# Design review of a nanobody against a DUF6916 protein

The target is a DUF6916 domain-containing protein from Pseudomonadaceae, and the sequence used may be one domain of it. Its binding site is made largely of strands, together with neighbouring loops and a short stretch of helix.

Target sequence: MLNLISAEHFLQLQGQVCEFAADTGETLLLRVDSVNLKPNARMPSASAETRVPFSVGLTAMQPTRFMDGSCTVELPQLGRVSQLMVLREAALDRDPTQHYFQILFN

Starting nanobody: QVQLVESGGGLVQPGGSLRLSCVDSRSLISINPTNWYRQAPGKERELVAALMKSGKTAYADSVKGRFTISRDNAKNTVYLQMRDLKPEDTAVYYCNLQLPGSDEPFPWGQGTQVTVSS

Structure prediction before any mutation:
């Protein structure tokens, strides 16, 4: 299932809020803010047929103490997808009152 | 062809209220996540409110406590109730949803203009 996920599944969700269910039972409402293709992050041995690495940037719609963990979300065409590692990330130059997360796909 | 129609905008004074409606002709709102967005002149379209399939709601910080999103399944309508309107809320408001099983973005409607001015 996870190897079937592509950047296109998240691009069509860009700007929308998705409900992520953490394995702990906590629910996160995260807006999909960005989908960043990372073709230069391919392994040296990877073939051209492998998935292009990408990241998904997410912003929490409410304050949360969630740091990182395995989550389930509903994706277009794929339905419920489990075991997505959702990781908190630093705000950097963004609004520091917001809580940011990412998912990495390699 | 499914289309969403936004209505209920208008000119209102600061502190006033409006209720926007988002209607679809095919009853898709009752079973799909539906969001409200707005776009002010010269700015990017931004999320205002979201209504999840589960019934949970989320709001942009700028509107929390003033705006309420809700759904009336009998009327195939999603509402955005706006209270305590401010000049900063002036924008064209749009609703949109994601159809299950589609990899195409749902088409944007015409939107409804909200103008907050004395």
């Amino acid at each position: 299932m996870l190897n079937l996920i592509s950047a296109e599944h998240f691009l069509q969700l860009q700007g929308q809020v998705c409900e992520f269910a953490a394995d702990t039972g906590e629910t996160l409402l995260l807006r999909v803010d960005s989908v960043n293709l990372k073709p230069n992050a391919r392994m040296p041995s990877a073939s051209a047929e492998t998935r292009v690495p990408f990241s998904v940037g997410l912003t929490a719609m409410q304050p949360t103490r969630f740091m990182d963990g395995s989550c389930t979300v509903e994706l277009p065409q794929l339905g419920r997808v489990s075991q997505l590692m959702v990781l908190r990330e630093a705000a950097l130059d963004r609004d520091p009152t917001q809580h940011y997360f990412q998912i990495l796909f390699n | 062809q499914v289309q969403l129609v936004e209505s209920g905008g208008g000119l209102v004074q600061p502190g006033g209220s409006l209720r926007l409606s988002c209607v679809d002709s095919r009853s898709l709102i009752s079973i799909n996540p539906t969001n409200w967005y707005r776009q002010a002149p010269g700015k990017e379209r931004e999320l205002v409110a979201a209504l999840m399939k589960s019934g949970k709601t989320a709001y942009a910080d700028s509107v929390k406590g003033r705006f309420t999103i809700s759904r009336d399944n009998a009327k195939n309508t999603v509402y955005l109730q706006m209270r305590d309107l401010k000049p900063e809320d002036t924008a064209v408001y749009y609703c949109n949803l994601q159809l299950p099983g589609s990899d195409e973005p749902f088409p944007w409607g015409q939107g409804t203009q909200v103008t907050v001015s004395s």

Residues are numbered sequentially along each chain, not by an antibody scheme. All structures and effects described here are computed, and none rests on a binding measurement.

At the start, the binder's CDR2 lies against target Val17, Glu19, Thr27, Leu29 and Met61. Binder Gln98 in CDR3 hydrogen-bonds to target Gln16, while framework Asp61 and Lys64 bond to target Gln98 and the backbone of target Met61, respectively. Each trial mutates the template, meaning the best design so far, and is judged against it.

1. N35L replaces binder Asn35 in CDR1, which only grazes target Gln16 and Val17. With the starting template as the baseline, the mutation sharply lowers predicted affinity and is dropped. The variant has no reliable modelled pose, so its contacts cannot explain the loss. Leucine's branched shape may fit this spot poorly.

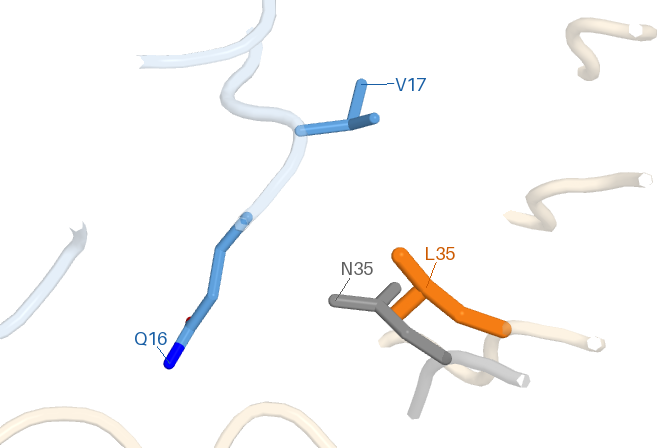
N35L beside target Gln16 and Val17, with the old side chain in gray, the new one in orange and target residues in blue. Each close-up shows one of several predicted models, with close polar atoms joined by dashes; a bond that most other predictions lack is treated as absent in the text.

2. S54R changes binder Ser54 in CDR2, which hydrogen-bonds to target Glu19. The predicted interaction loses much of its strength against the template, which stays as it is. No dependable placement emerges for the variant. Although arginine complements glutamate in charge, it is probably too long to reproduce serine's close hydrogen bond.

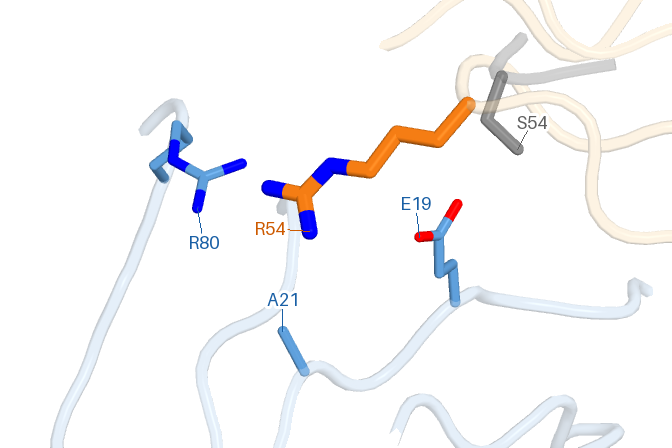
S54R with target Glu19, Ala21 and Arg80.

3. N35F puts an aromatic ring in place of binder Asn35, with its faint contact to target Gln16 and Val17. The modelled interface is plausibly more stable, and N35F enters the template. Phe35 packs against both residues. Elsewhere, binder Pro100 gains a backbone-to-backbone hydrogen bond with target Gln77, and binder Met52 loses contact with target Leu29. Given the leucine result, the benefit likely depends on the ring's flat shape and reach as well as its hydrophobicity.

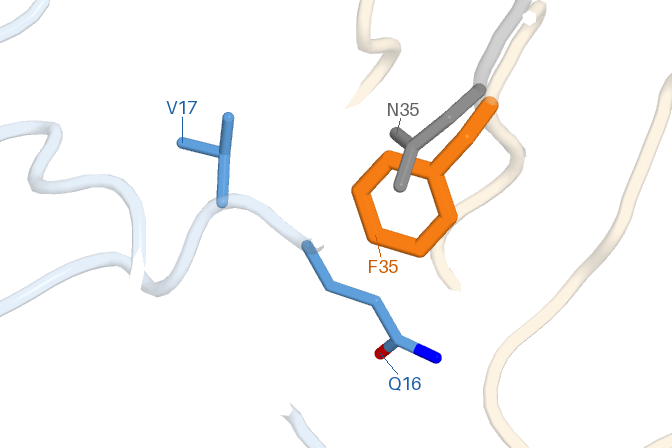
N35F with target Gln16 and Val17.

4. L99I shifts the side-chain branch of binder Leu99, a CDR3 residue with no persistent target contact. Carrying L99I, the modelled complex appears about as stable as the template, and the mutation is not kept. Ile99 also stays clear of the target. The backbone bond between binder Pro100 and target Gln77 disappears without evident cost, which suggests that it is not decisive alone.

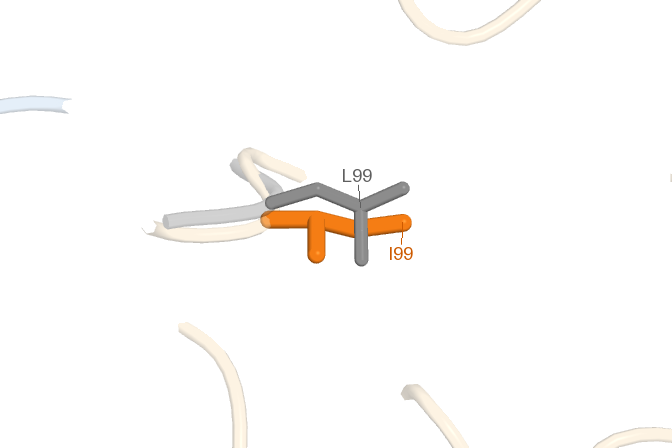
L99I, with no target residue near enough to be drawn.

5. M52H replaces binder Met52 in CDR2, which rests against target Val17 and Cys18. The mutation is predicted to impair binding severely, so methionine stays. The variant cannot be placed with confidence. A rigid, polar imidazole is probably a poor substitute for a flexible, nonpolar chain on this hydrophobic stretch of strand.

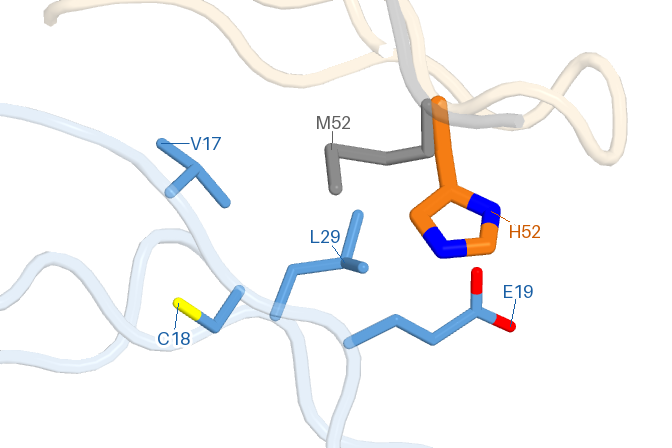
M52H laid onto the template's pose, with target Val17, Cys18, Glu19 and Leu29.

6. F35D exchanges binder Phe35, which covers target Gln16 and Val17, for aspartate. Predicted affinity is heavily compromised, and the template keeps Phe35. No trustworthy pose is found. The likely cause is the loss of the ring's packing, compounded by the cost of burying a charge beside a valine.

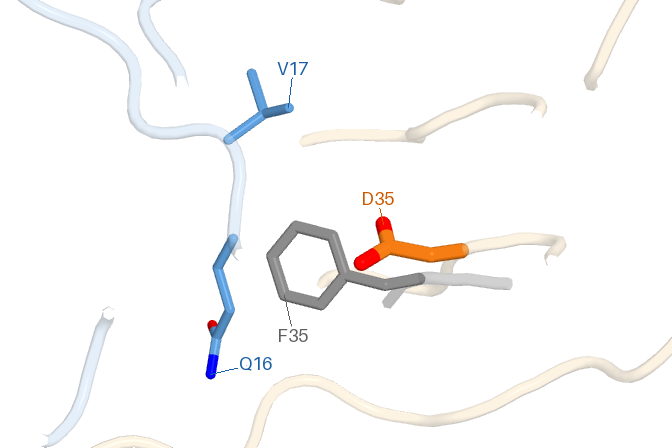
F35D with target Gln16 and Val17.

7. I29V shortens binder Ile29, a CDR1 residue that makes no lasting contact with the target. Relative to the template, the mutation raises predicted affinity and is carried forward. Val29 makes no lasting contact either, so the contacts do not explain the gain. An indirect effect on the shape of CDR1 is possible.

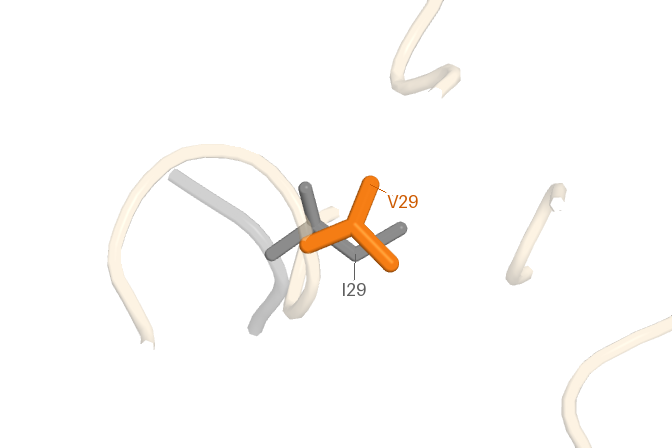
I29V, with no target residue near enough to be drawn.

8. E104I removes the charge of binder Glu104 in CDR3, which brushes target Gln12. The predicted interaction keeps roughly the strength of the template, and the mutation is left out. Ile104 hydrogen-bonds to Gln12 through its backbone. Such a bond needs no particular side chain, and the position seems to accept acidic and hydrophobic residues alike.

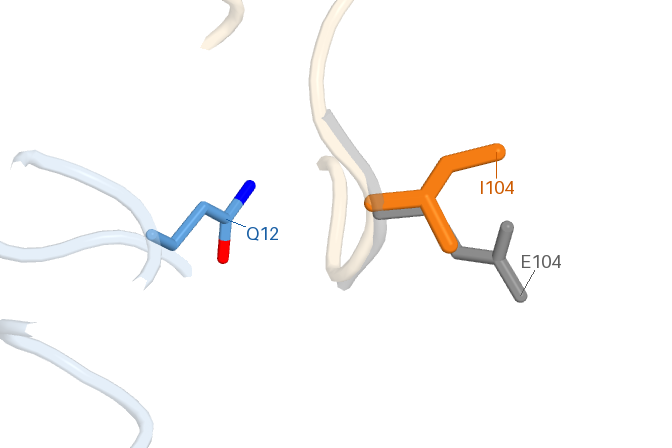
E104I with target Gln12.

9. M52L substitutes leucine for binder Met52, which in the current template lies against target Val17, Cys18 and Leu29. The modelled interface is plausibly far less stable, and Met52 is retained. The variant settles into no convincing pose. With both histidine and leucine disfavored, hydrophobicity alone seems insufficient, and the patch may need methionine's slender, unbranched chain.

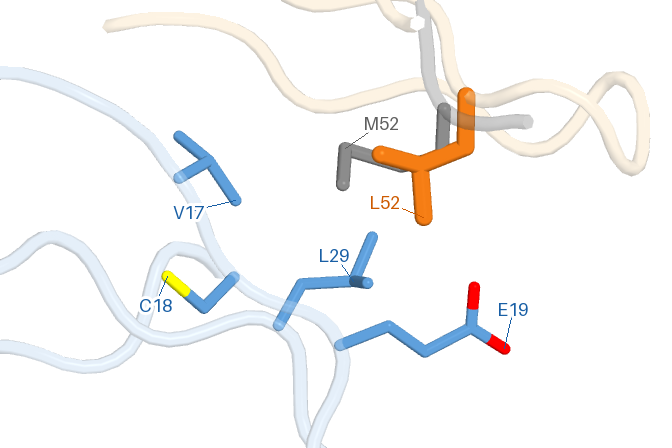
M52L laid onto the template's pose, with target Val17, Cys18, Glu19 and Leu29.

10. P100L replaces binder Pro100 in CDR3, whose backbone hydrogen-bonds to that of target Gln77. Carrying P100L, the modelled complex appears more stable than the template and becomes the new one. Leu100 preserves the backbone bond and adds packing against target Glu74. The gain probably comes from this added surface, since glutamate's methylene groups can support a nonpolar neighbour, though release of proline's backbone constraint may also help.

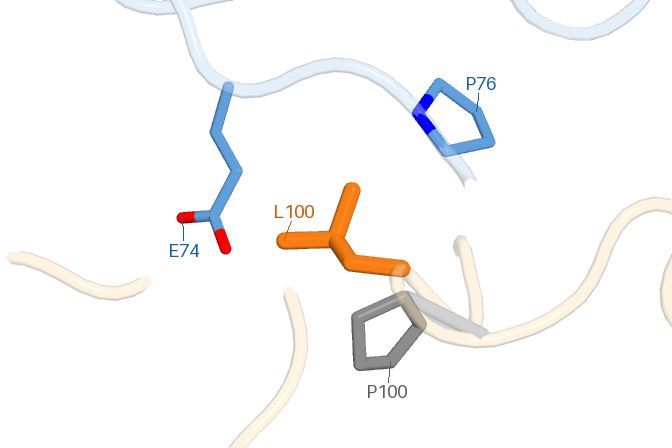
P100L with target Glu74 and Pro76.

11. S54G strips the side chain from binder Ser54, the hydrogen-bond partner of target Glu19. The mutation is expected to impair binding greatly and is discarded. Gly54 has no sustained contact with the target. Taken with the arginine result, this points to a need for a small hydrogen-bond donor, although glycine may also loosen the CDR2 loop.

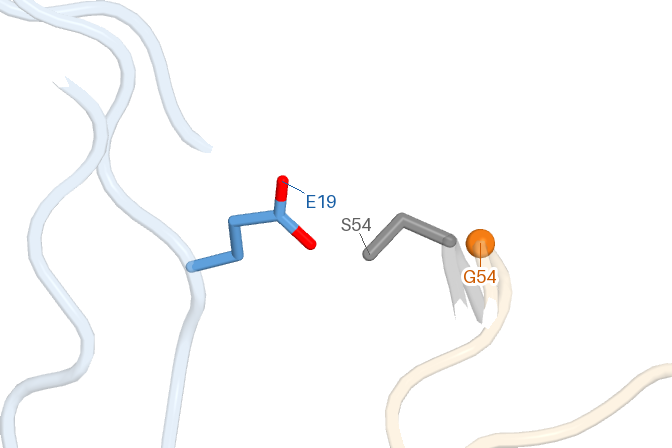
S54G with target Glu19.

12. L97M changes binder Leu97 in CDR3, which has no regular partner on the target. Predicted affinity is essentially unaltered, so Leu97 remains. Met97 just reaches target Gln16, while the hydrogen bond from the backbone of binder Ser102 to target Gln12 is lost. These changes may be minor, or they may offset each other.

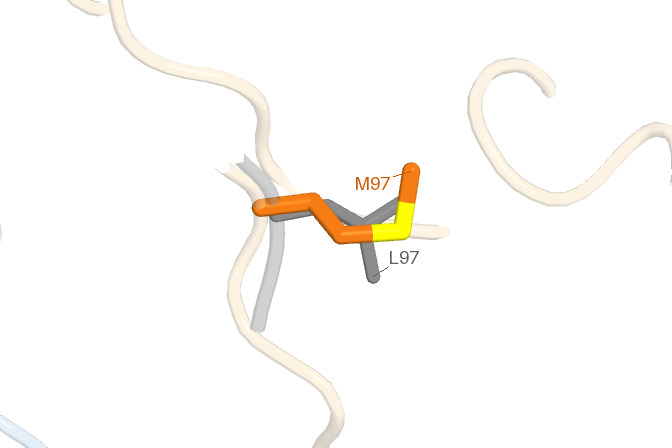
L97M, with no target residue near enough to be drawn.

13. L99I is applied to a template that now includes Val29 and Leu100, and in which binder Leu99 still has no persistent target contact. The mutation keeps predicted affinity near baseline and is not adopted. Ile99 gains no contact, and binder Ser102 loses its backbone bond to target Gln12. The two isomers seem interchangeable here, probably because neither engages the target.

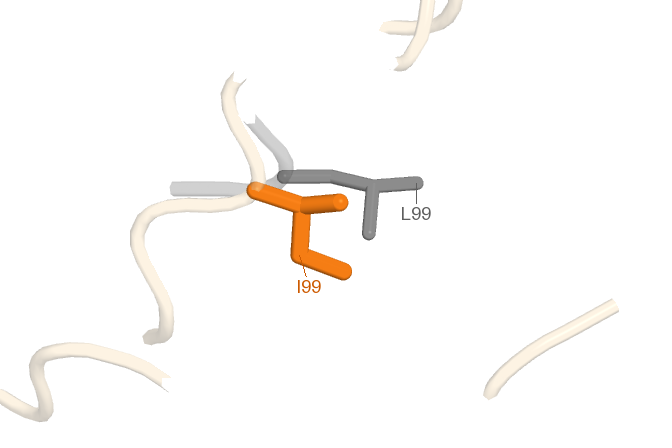
L99I in the later template, with no target residue near enough to be drawn.

14. L100K puts a positive charge at binder Leu100, which lies against target Glu74 and shares a backbone hydrogen bond with target Gln77. The predicted interaction loses a great deal of strength against the template, so leucine stays. Lys100 only skims Glu74, and the backbone bond is gone. Lysine apparently gives up the snug packing without forming a compensating charge pair.

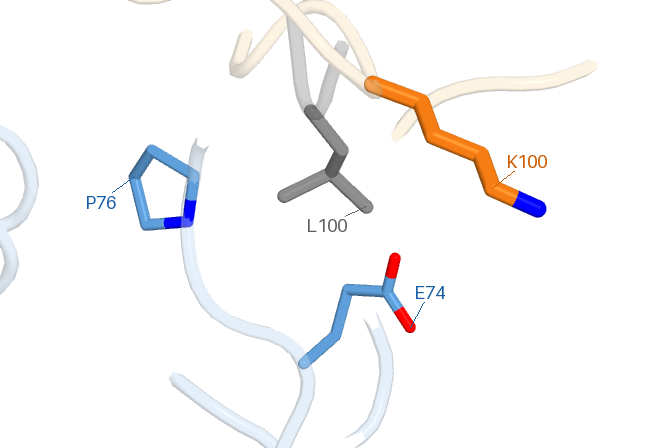
L100K with target Glu74 and Pro76.

15. K56L replaces binder Lys56 in CDR2, which leans on target Thr27. The modelled interface is plausibly less stable, and the template keeps lysine. Leu56 contacts both Thr27 and target Leu29, so lost packing does not account for the decline. Lysine's charge may be useful near target Glu19, although no salt bridge is modelled there.

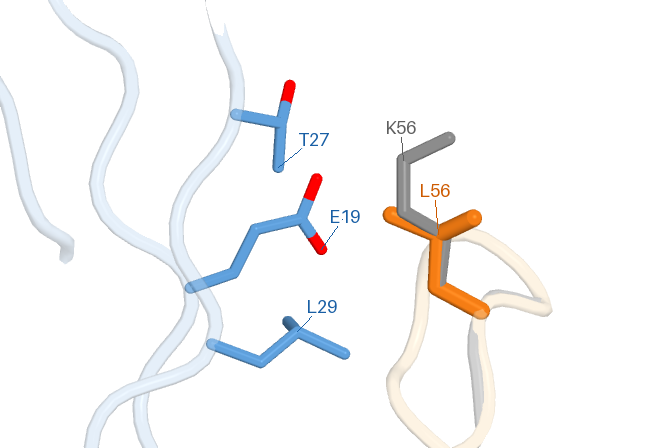
K56L with target Glu19, Thr27 and Leu29.

16. S102Q lengthens binder Ser102 in CDR3, whose backbone hydrogen-bonds to target Gln12. With S102Q, the modelled complex appears about as stable as the template, and the mutation is not retained. Gln102 lacks that bond and makes only glancing contact with target Gln77. As in trials 12 and 13, the bond to Gln12 seems dispensable.

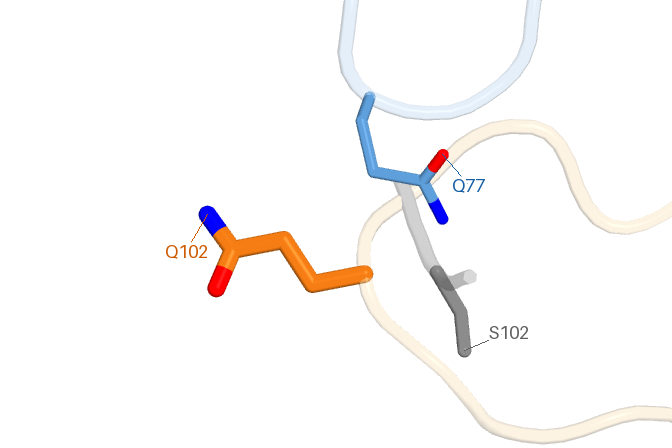
S102Q with target Gln77.

17. L100R introduces arginine at binder Leu100, the residue that contacts target Glu74 and pairs with the backbone of target Gln77. The mutation is predicted to impair binding severely and is rejected. Arg100 forms a salt bridge with Glu74, but the packing and the backbone bond are both lost. The charge pair probably cannot repay those losses together with the cost of shedding water, which agrees with the poor result for lysine.

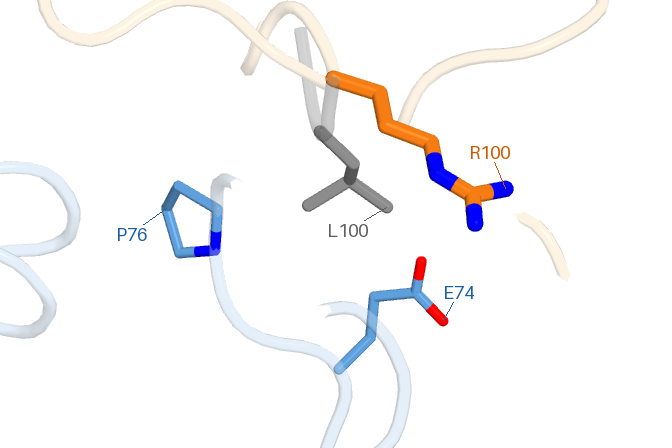
L100R with target Glu74 and Pro76.

The best design overall is the template established in trial 10, carrying I29V, N35F and P100L. It is predicted to bind far better than the starting nanobody, and its interface is modelled with moderate confidence.

Final nanobody: QVQLVESGGGLVQPGGSLRLSCVDSRSLVSINPTFWYRQAPGKERELVAALMKSGKTAYADSVKGRFTISRDNAKNTVYLQMRDLKPEDTAVYYCNLQLLGSDEPFPWGQGTQVTVSS

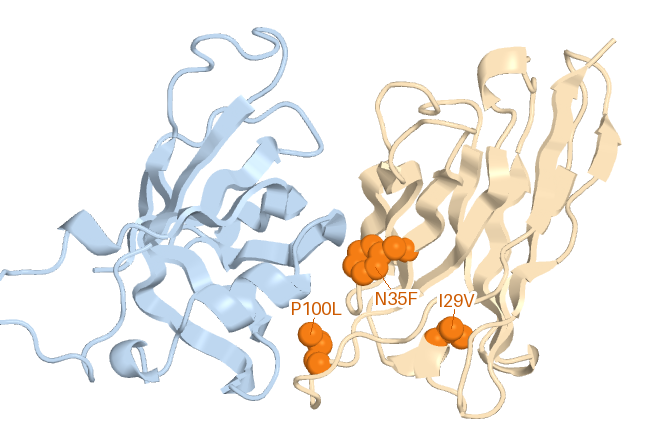
The whole final complex, with the target in pale blue, the binder in pale orange and the side chains that differ from the start as orange spheres.

The predictions favor a binder that fits closely along the target strand from Gly15 to Glu19. This calls for an aromatic ring at binder position 35 over target Gln16 and Val17, a flexible methionine at 52 against target Val17 and Cys18, and a small hydroxyl side chain at 54 for target Glu19. Beside target Glu74, leucine is the best of the residues tried at binder position 100. Lysine is preferred to leucine at 56, and valine to isoleucine at 29, for reasons the contacts leave open.

Other contacts in the final model are untested by mutation. In the binder's framework, Tyr37 engages target Gly15, Leu47 rests on target Arg31 and Met61, and Asp61 and Lys64 keep their starting hydrogen bonds. In its CDRs, Ala50 and Ala58 meet target Val17 and Met61 respectively, Lys53 forms a salt bridge with target Glu74, Gln98 contacts target Leu13 and Gln16, and Asp103 lies against target Gln77. The mutations tried at binder positions 97, 99, 102 and 104 make little predicted difference.

On the binder, the predictions argue against leucine or aspartate at 35, histidine or leucine at 52, and glycine at 54. They also disfavor arginine at 54 and either lysine or arginine at 100, despite the target glutamates nearby. At those two positions, they favor side-chain fit over opposite charge.